# Binding the helical face of a Hoeflea DUF6455 protein

The binder covers a mostly helical surface on its target, a DUF6455 domain-containing protein from Hoeflea. That surface includes a hydrophobic N-terminal stretch, a run of acidic residues, and a region mixing histidine and arginine with alanine and leucine. An 86-residue minibinder meets it with a helix, several strands and their loops.

Target sequence: MSVLNIFSRLTNRADLMDDMMDKLGVSEEMHQMPDHAGVLRRAANRCLSCEKPDSCQQWLNTEISPSEAPYFCKNHDLFERVIEKINAKSPAA

Starting binder sequence: SNFLKLIYKEALAMMKKILEENGPDKVDKVILNITLIHRGITYNATVIVTIDRDKEKGIRRVLIEMFVIDENGNRDYFPITAEALN

Predicted complex (target, then binder):
């Protein structure tokens, strides 16, 4: 049924995005952002339009402690901005 | 975990039940009301699913509209359209 397939795709893409956010360590910061619901909406919409869910899953399965988002990710720039904000709060040195 | 994931999973479960109980070809519009708490914030989501059918081609378009209000009154609108599912 195509309606259920739409919802299954929504949940699968949301799972990938959630796993990416967790892997990159950005989840807490993103939920504290002003307008976090709108930010997550736009990020989720980018994941829905993404043509590389298999590459995303493979990257998630193989990367252990990545320092940046994968280059193929449509949310790459968003995640990099959040990572930069996190690093500015707690620089390694 | 993010609140969208939780809303989508609950909506999927509710849609499965509605389609099973009513017959998938007999459902053209569904309004789902979902309340959840995530990271201490209460979200009230209204999910409106509108199914546009072509008698010869099956489902032409599915529009999913989410209206999410948190406990602070912040509102967001999440339209999702799926045209070329056929």
């Amino acid at each position: 049924m195509s309606v259920l397939n739409i919802f299954s795709r929504l949940t699968n893409r949301a799972d990938l995005m959630d796993d990416m956010m967790d892997k990159l360590g950005v989840s807490e910061e993103m939920h504290q952002m002003p307008d976090h619901a709108g930010v997550l909406r736009r990020a989720a919409n980018r994941c829905l339009s993404c043509e590389k869910p298999d590459s995303c899953q493979q990257w998630l399965n193989t990367e252990i402690s990545p320092s940046e988002a994968p280059y193929f990710c449509k949310n790459h720039d968003l995640f990099e901005r959040v990572i930069e904000k996190i690093n500015a709060k707690s620089p390694a040195a | 975990s993010n609140f969208l994931k939780l809303i989508y999973k609950e909506a999927l479960a509710m849609m499965k039940k509605i389609l099973e109980e009513n017959g998938p070809d007999k459902v053209d519009k569904v309004i789902l009301n979902i309340t959840l708490i995530h990271r201490g914030i209460t979200y009230n989501a209204t999910v409106i699913v509108t199914i546009d059918r072509d008698k010869e081609k099956g489902i032409r378009r599915v529009l999913i509209e989410m209206f999410v209000i948190d406990e602070n009154g912040n509102r967001d609108y999440f339209p999702i359209t799926a045209e070329a599912l056929n």

Every structure here, and every gain, loss or tie in binding, is a computational estimate rather than a measurement. Each design is built on and compared with the reference, the best design so far.

## 1. L85→P

True or false: L85→P changes binding very little? True, by prediction, and the starting design remains the reference. Position 85 lies at the end of the binder's fourth strand, where neither leucine nor proline keeps steady contact with the target, so there seems little to lose.

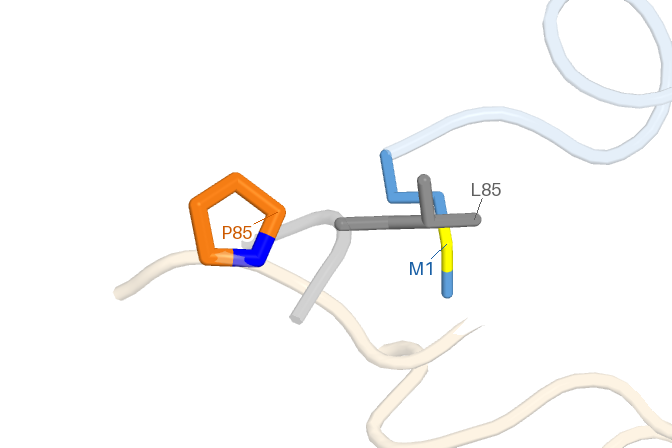
L85→P near target M1, with the old binder laid onto the new pose, the old side chain gray, the new one orange and the target residue blue. Here and below, any dashes link polar atoms that lie close in one sampled model; the text counts only contacts that most of the models share.

## 2. I64→S/F78→I

Does I64→S/F78→I represent an improvement in binding? No, it is a predicted regression, and the reference stands. On the binder's third strand, I64 rests against target F7, which the small, polar serine hardly reaches. On the fourth, isoleucine at 78 still meets target R41, but nearby binder I80 loses target L48. Reduced hydrophobic contact is a plausible cause, though neither substitution is tested alone.

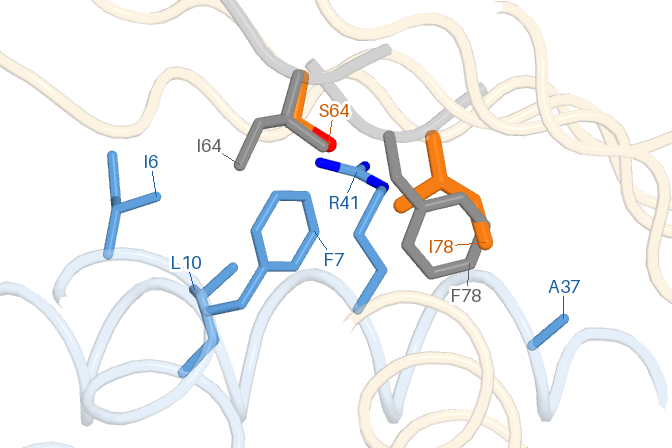
I64→S/F78→I with target I6, F7, L10, A37 and R41.

## 3. N2→E/K5→E/K9→Y

In which direction does N2→E/K5→E/K9→Y shift affinity? Sharply downward, by prediction, so none of it is kept. In the reference, binder loop residue N2 hydrogen-bonds to target D18. On the binder's helix, K5 forms salt bridges with target D15 and D18, and K9 pairs with target D15.

The variant cannot be placed reliably, so its contacts are unknown. Removing lysines and adding glutamates beside these aspartates probably turns attraction into repulsion.

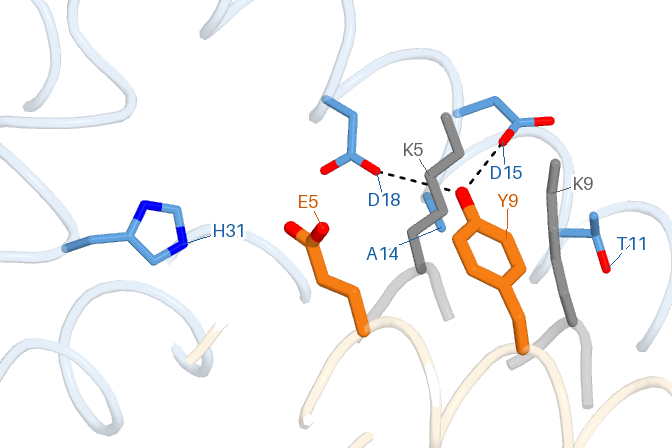
K5→E/K9→Y with target T11, A14, D15, D18 and H31.

## 4. V49→S

How does the V49→S variant bind compared with the reference? About equally well in the model, and it is not adopted. Valine on the binder's second strand touches target F7, whereas serine only grazes it. The binder also shifts: its F3 leaves target A37, while its K9 gains a salt bridge to target D18 and its L12 reaches target L10. These exchanges may roughly cancel.

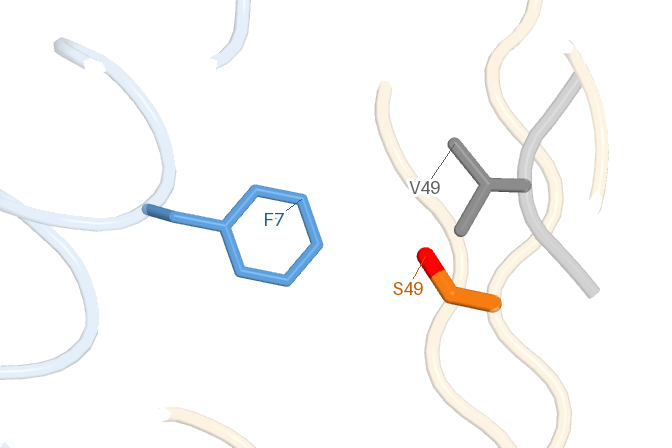
V49→S beside target F7.

## 5. F3→P

Does F3→P improve complementarity at the interface? Yes, predicted binding improves greatly, and this design becomes the reference. At the start of the binder's helix, phenylalanine lies against target A37 and L40; proline meets target H31 instead. The pose shifts, bringing binder L4 to target A37, binder K9 to target D18 and binder L12 to target L10.

Proline suits the first turn of a helix, and its compact ring may let this one settle better. Design 4 gains those same neighboring contacts without benefit, so they alone do not explain the result.

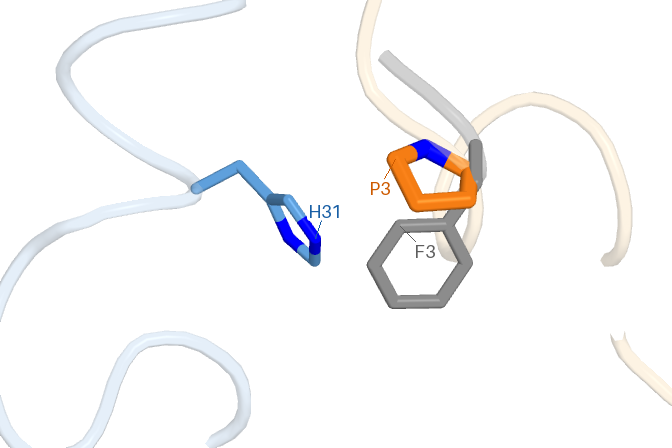
F3→P beside target H31, with the old binder laid onto the new pose.

## 6. I51→S

True or false: I51→S makes little difference to binding? False; predicted binding deteriorates severely, and isoleucine stays. From the binder's second strand, I51 covers target V3, while serine finds no lasting partner. The pose moves, separating binder P3 from target H31 and binder Y8 from target A14. A nonpolar side chain here appears to help hold the whole binder in position.

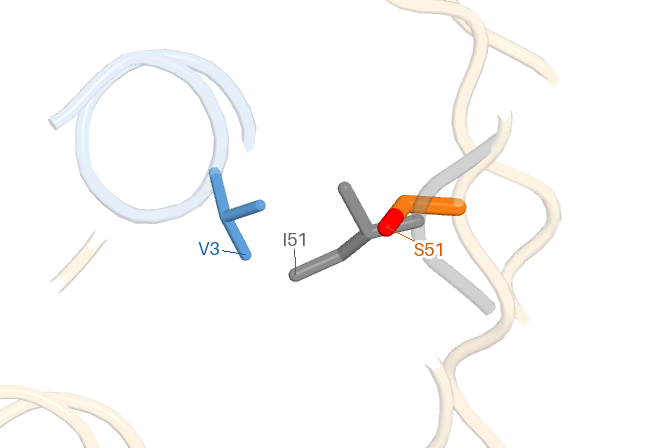
I51→S near target V3, with the old binder superimposed on the new pose.

## 7. L4→N

Is the binder's L4→N variant an improvement? No, it is a large computed regression and is set aside. This leucine, early in the helix, nestles against target A37 and L40, and asparagine scarcely touches either. The side chains are similar in size, which suggests that a polar amide is the poor match for this nonpolar patch.

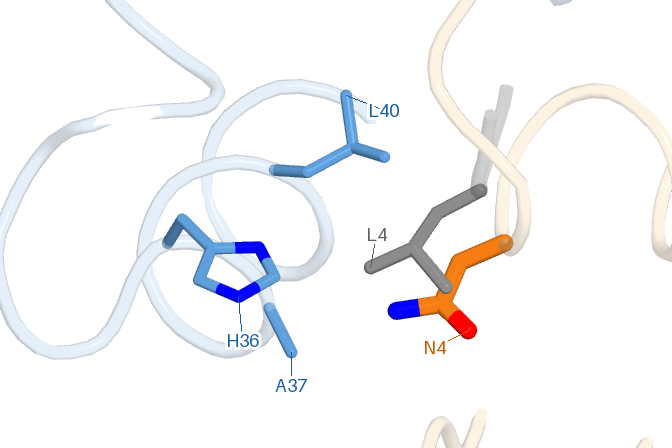
Binder L4→N with target H36, A37 and L40.

## 8. L19→F/P79→E

Which way does L19→F/P79→E move affinity? Upward; affinity is predicted to rise, and both substitutions enter the reference. On the binder's helix, phenylalanine keeps leucine's partners, target V3, L4 and F7, and its larger ring may cover them more fully. On the fourth strand, glutamate largely gives up proline's contact with target R41 and forms no salt bridge with it, while binder I80 gains target A44. This comparison alone cannot divide the credit.

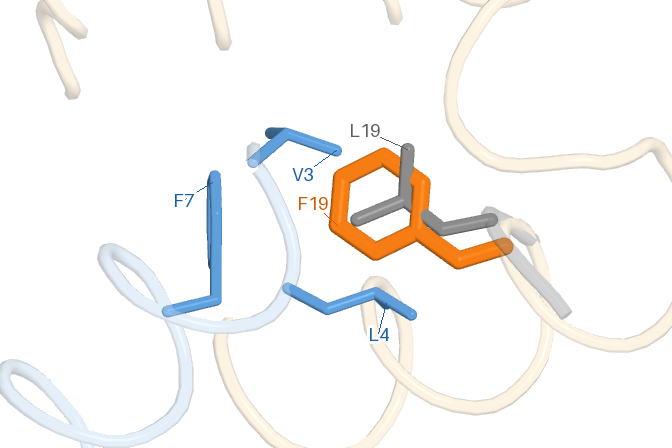
L19→F with target V3, L4 and F7.

## 9. Y43→E

How does the Y43→E variant compare with the reference? It is expected to bind more weakly and is not kept. Tyrosine on the binder's second strand only brushes target H31, and glutamate has no stable contact. The cost may be indirect: despite gains elsewhere, binder R39 loses its salt bridge to target E28, and binder F19 loses target L4.

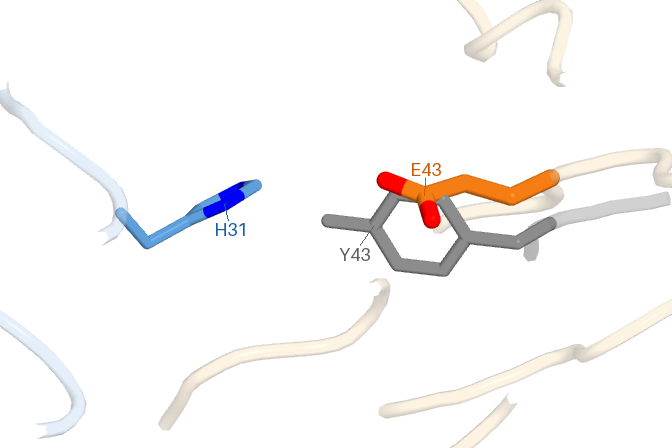
Y43→E near target H31.

## 10. Y8→N/I51→L/D76→L

Does Y8→N/I51→L/D76→L make the surfaces fit better? No, modelled binding is far worse, and the reference holds. There, Y8 on the binder's helix lies against target A14, binder I51 meets target V3, and D76 on the fourth strand hydrogen-bonds to target H36.

No trustworthy pose emerges for the variant. Asparagine lacks tyrosine's broad ring, and leucine's side chain cannot hydrogen-bond as aspartate does, but any of the substitutions could contribute.

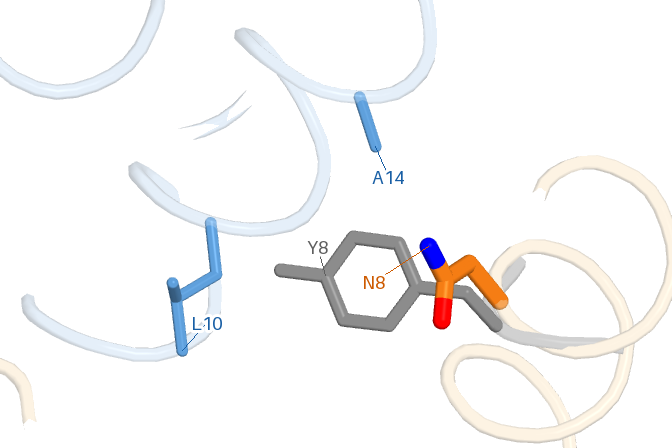
Y8→N with target L10 and A14, the variant laid onto the earlier design's pose.

## 11. Y8→L/F19→L

True or false: Y8→L/F19→L leaves binding nearly unchanged? False; computed binding deteriorates, so both aromatic residues stay. Leucine at binder position 8 barely reaches target A14, and leucine at 19 keeps target L4 and F7 but loses V3. Since both replacements are hydrophobic, reach and shape probably matter along this helix, although the individual effects are not separated.

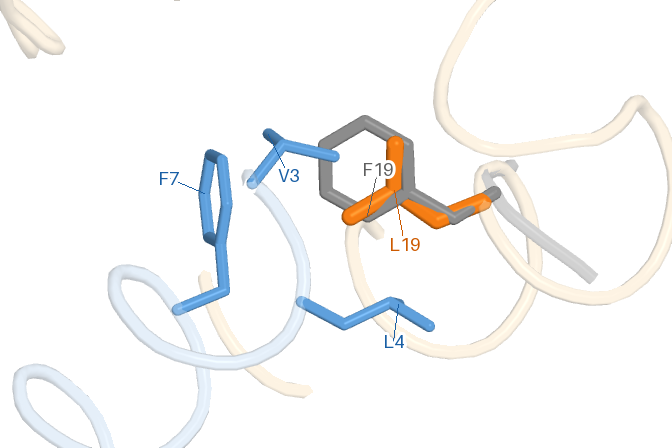
F19→L with target V3, L4 and F7.

## 12. I51→M/R60→T/L85→P

Does I51→M/R60→T/L85→P represent an improvement? Yes, a predicted improvement, and it becomes the reference. Methionine preserves the nonpolar contact with target V3. On the binder's third strand, threonine at 60 settles against target S2 and I6, where arginine has no steady partner. Backbone hydrogen bonds also form from binder P85 to target S2 and from binder E83 to target R9.

The strands seem to engage the target's N-terminal helix more closely. L85→P alone is neutral in design 1, so any contribution from it probably depends on context.

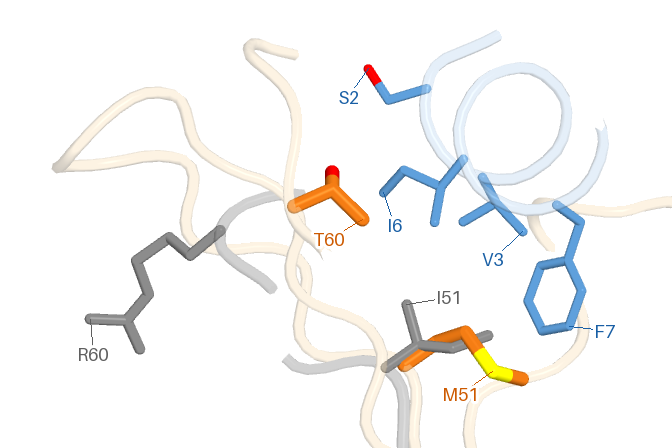
I51→M/R60→T with target S2, V3, I6 and F7.

## 13. S1→R/K5→R/D25→L

Where does S1→R/K5→R/D25→L send affinity? Steeply downward in the prediction, and the reference is retained. Arginine at binder position 5 keeps lysine's contacts, including salt bridges to target D18 and D22. In the binder's loops, position 1 stays marginal to the interface, and position 25 loses a faint contact with target M1.

Binder N2 trades target S27 for H31 and H36, while binder P3 loses target H31. A disturbed binder N-terminus may contribute, but the contacts do not readily explain so large a drop.

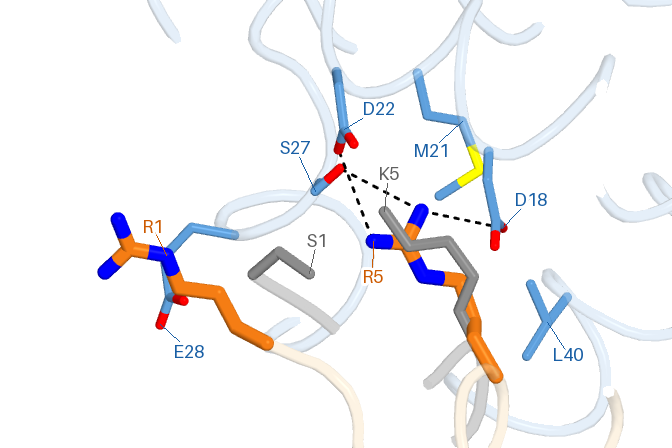
S1→R/K5→R with target D18, M21, D22, S27, E28 and L40.

## 14. E79→P

How tightly does the E79→P variant bind? Much as the reference does, by prediction, so glutamate stays. Proline regains contact with target R41, while binder I80 loses target A44 and L48. The tie suggests that L19→F supplies the gain in design 8, though the surrounding sequence now differs.

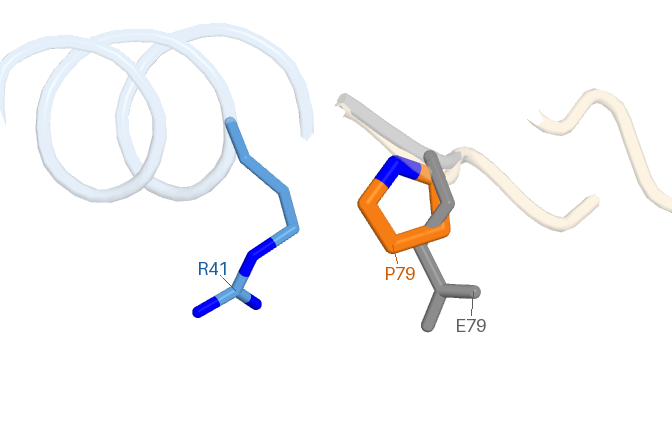
E79→P beside target R41.

## 15. D25→Y/T60→L/I80→E

Does D25→Y/T60→L/I80→E improve complementarity? No, predicted binding worsens greatly, and nothing is carried forward. Tyrosine in the binder's loop finds no steady partner, and leucine at 60 exchanges target S2 and I6 for V3. On the fourth strand, glutamate at 80 leaves isoleucine's partners, target A44 and L48, and lies against target L10. A charge among these nonpolar residues is likely costly, but its effect is not isolated.

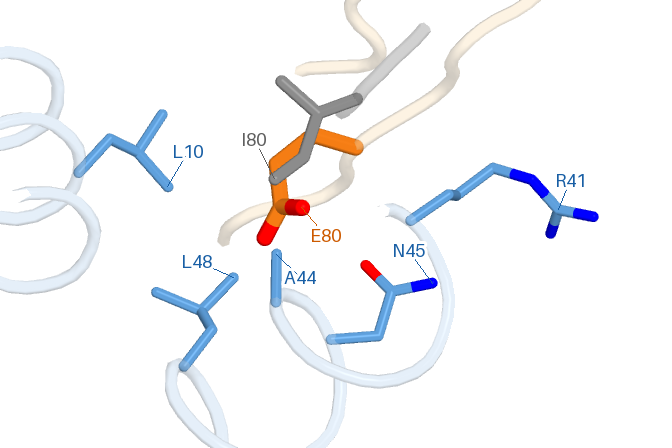
I80→E with target L10, R41, A44, N45 and L48.

## 16. D76→H/F78→V

Is D76→H/F78→V an improvement in binding? No, it is a modelled regression, and the reference remains. Histidine touches target H36 and A37 but lacks aspartate's hydrogen bond to H36. Valine keeps target R41 and exchanges target L40 for A37. As in design 2, a smaller, branched residue at binder position 78 accompanies a decline, hinting that the ring is useful, though both designs carry another substitution.

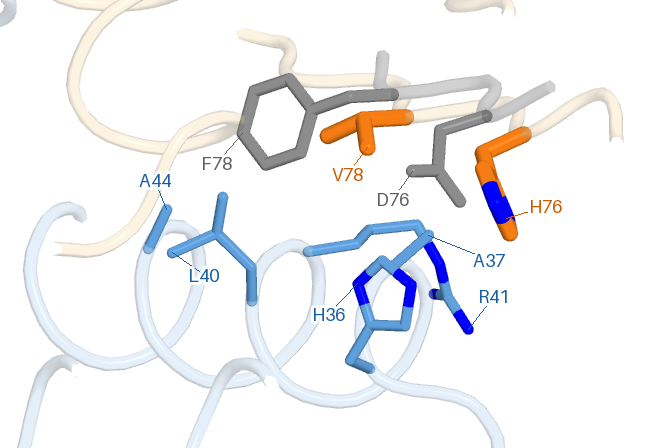
D76→H/F78→V with target H36, A37, L40, R41 and A44.

## 17. K5→I/E79→P

In which direction does K5→I/E79→P shift affinity? Neither; predicted affinity is about the same, and the reference is unchanged. Isoleucine gives up lysine's salt bridges to target D18 and D22 but lies against target M17, D18 and L40. Binder S1 now hydrogen-bonds to those aspartates, and proline at 79 again meets target R41. These contacts may compensate, so a positive charge at binder position 5 appears dispensable here.

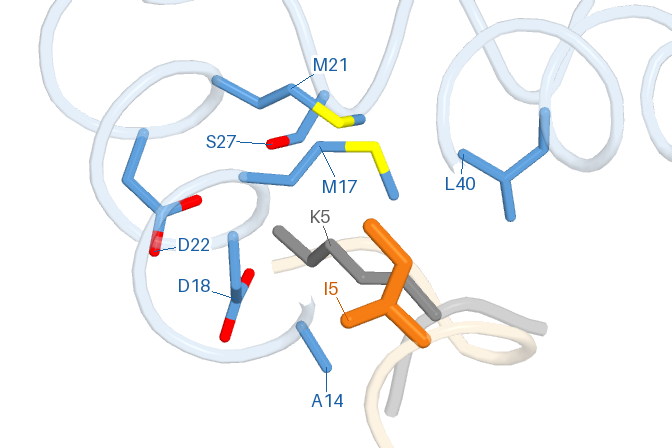
K5→I with target A14, M17, D18, M21, D22, S27 and L40.

## What this target wants from a binder

Design 12 ranks best overall, with a confidently modelled interface and predicted binding far better than the start. It carries F3→P/L19→F/I51→M/R60→T/P79→E/L85→P.

Final binder sequence: SNPLKLIYKEALAMMKKIFEENGPDKVDKVILNITLIHRGITYNATVIVTMDRDKEKGITRVLIEMFVIDENGNRDYFEITAEAPN

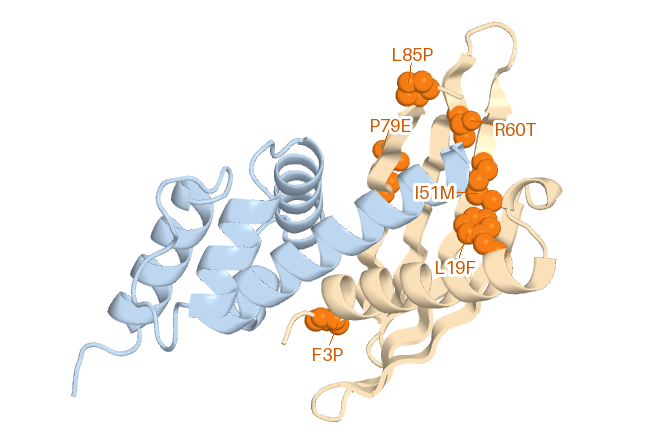
The whole final complex, with the target pale blue, the binder pale orange and side chains that differ from the start as orange spheres.

The predictions favor nonpolar cover for target V3, L4 and F7, with phenylalanine at binder position 19 and isoleucine or methionine at 51. At the start of the binder's helix, single substitutions strongly support proline at 3, beside target H31, and leucine at 4, beside target A37.

Combined substitutions give more tentative support to binder Y8 and F78 as aromatic contacts, D76 as a hydrogen-bond partner, T60 as a compact contact and I80 as a hydrophobic one. Lysines at binder positions 5 and 9 suit the target's aspartates, though isoleucine can serve at 5. Binder positions 49, 79 and 85 tolerate the alternatives tried.

The predictions disfavor polar replacements at binder positions 4 and 51, and glutamate at 43. Less certainly, they also argue against acidic residues facing target D15 and D18, a charge at binder position 80, and bulky replacements for binder D25.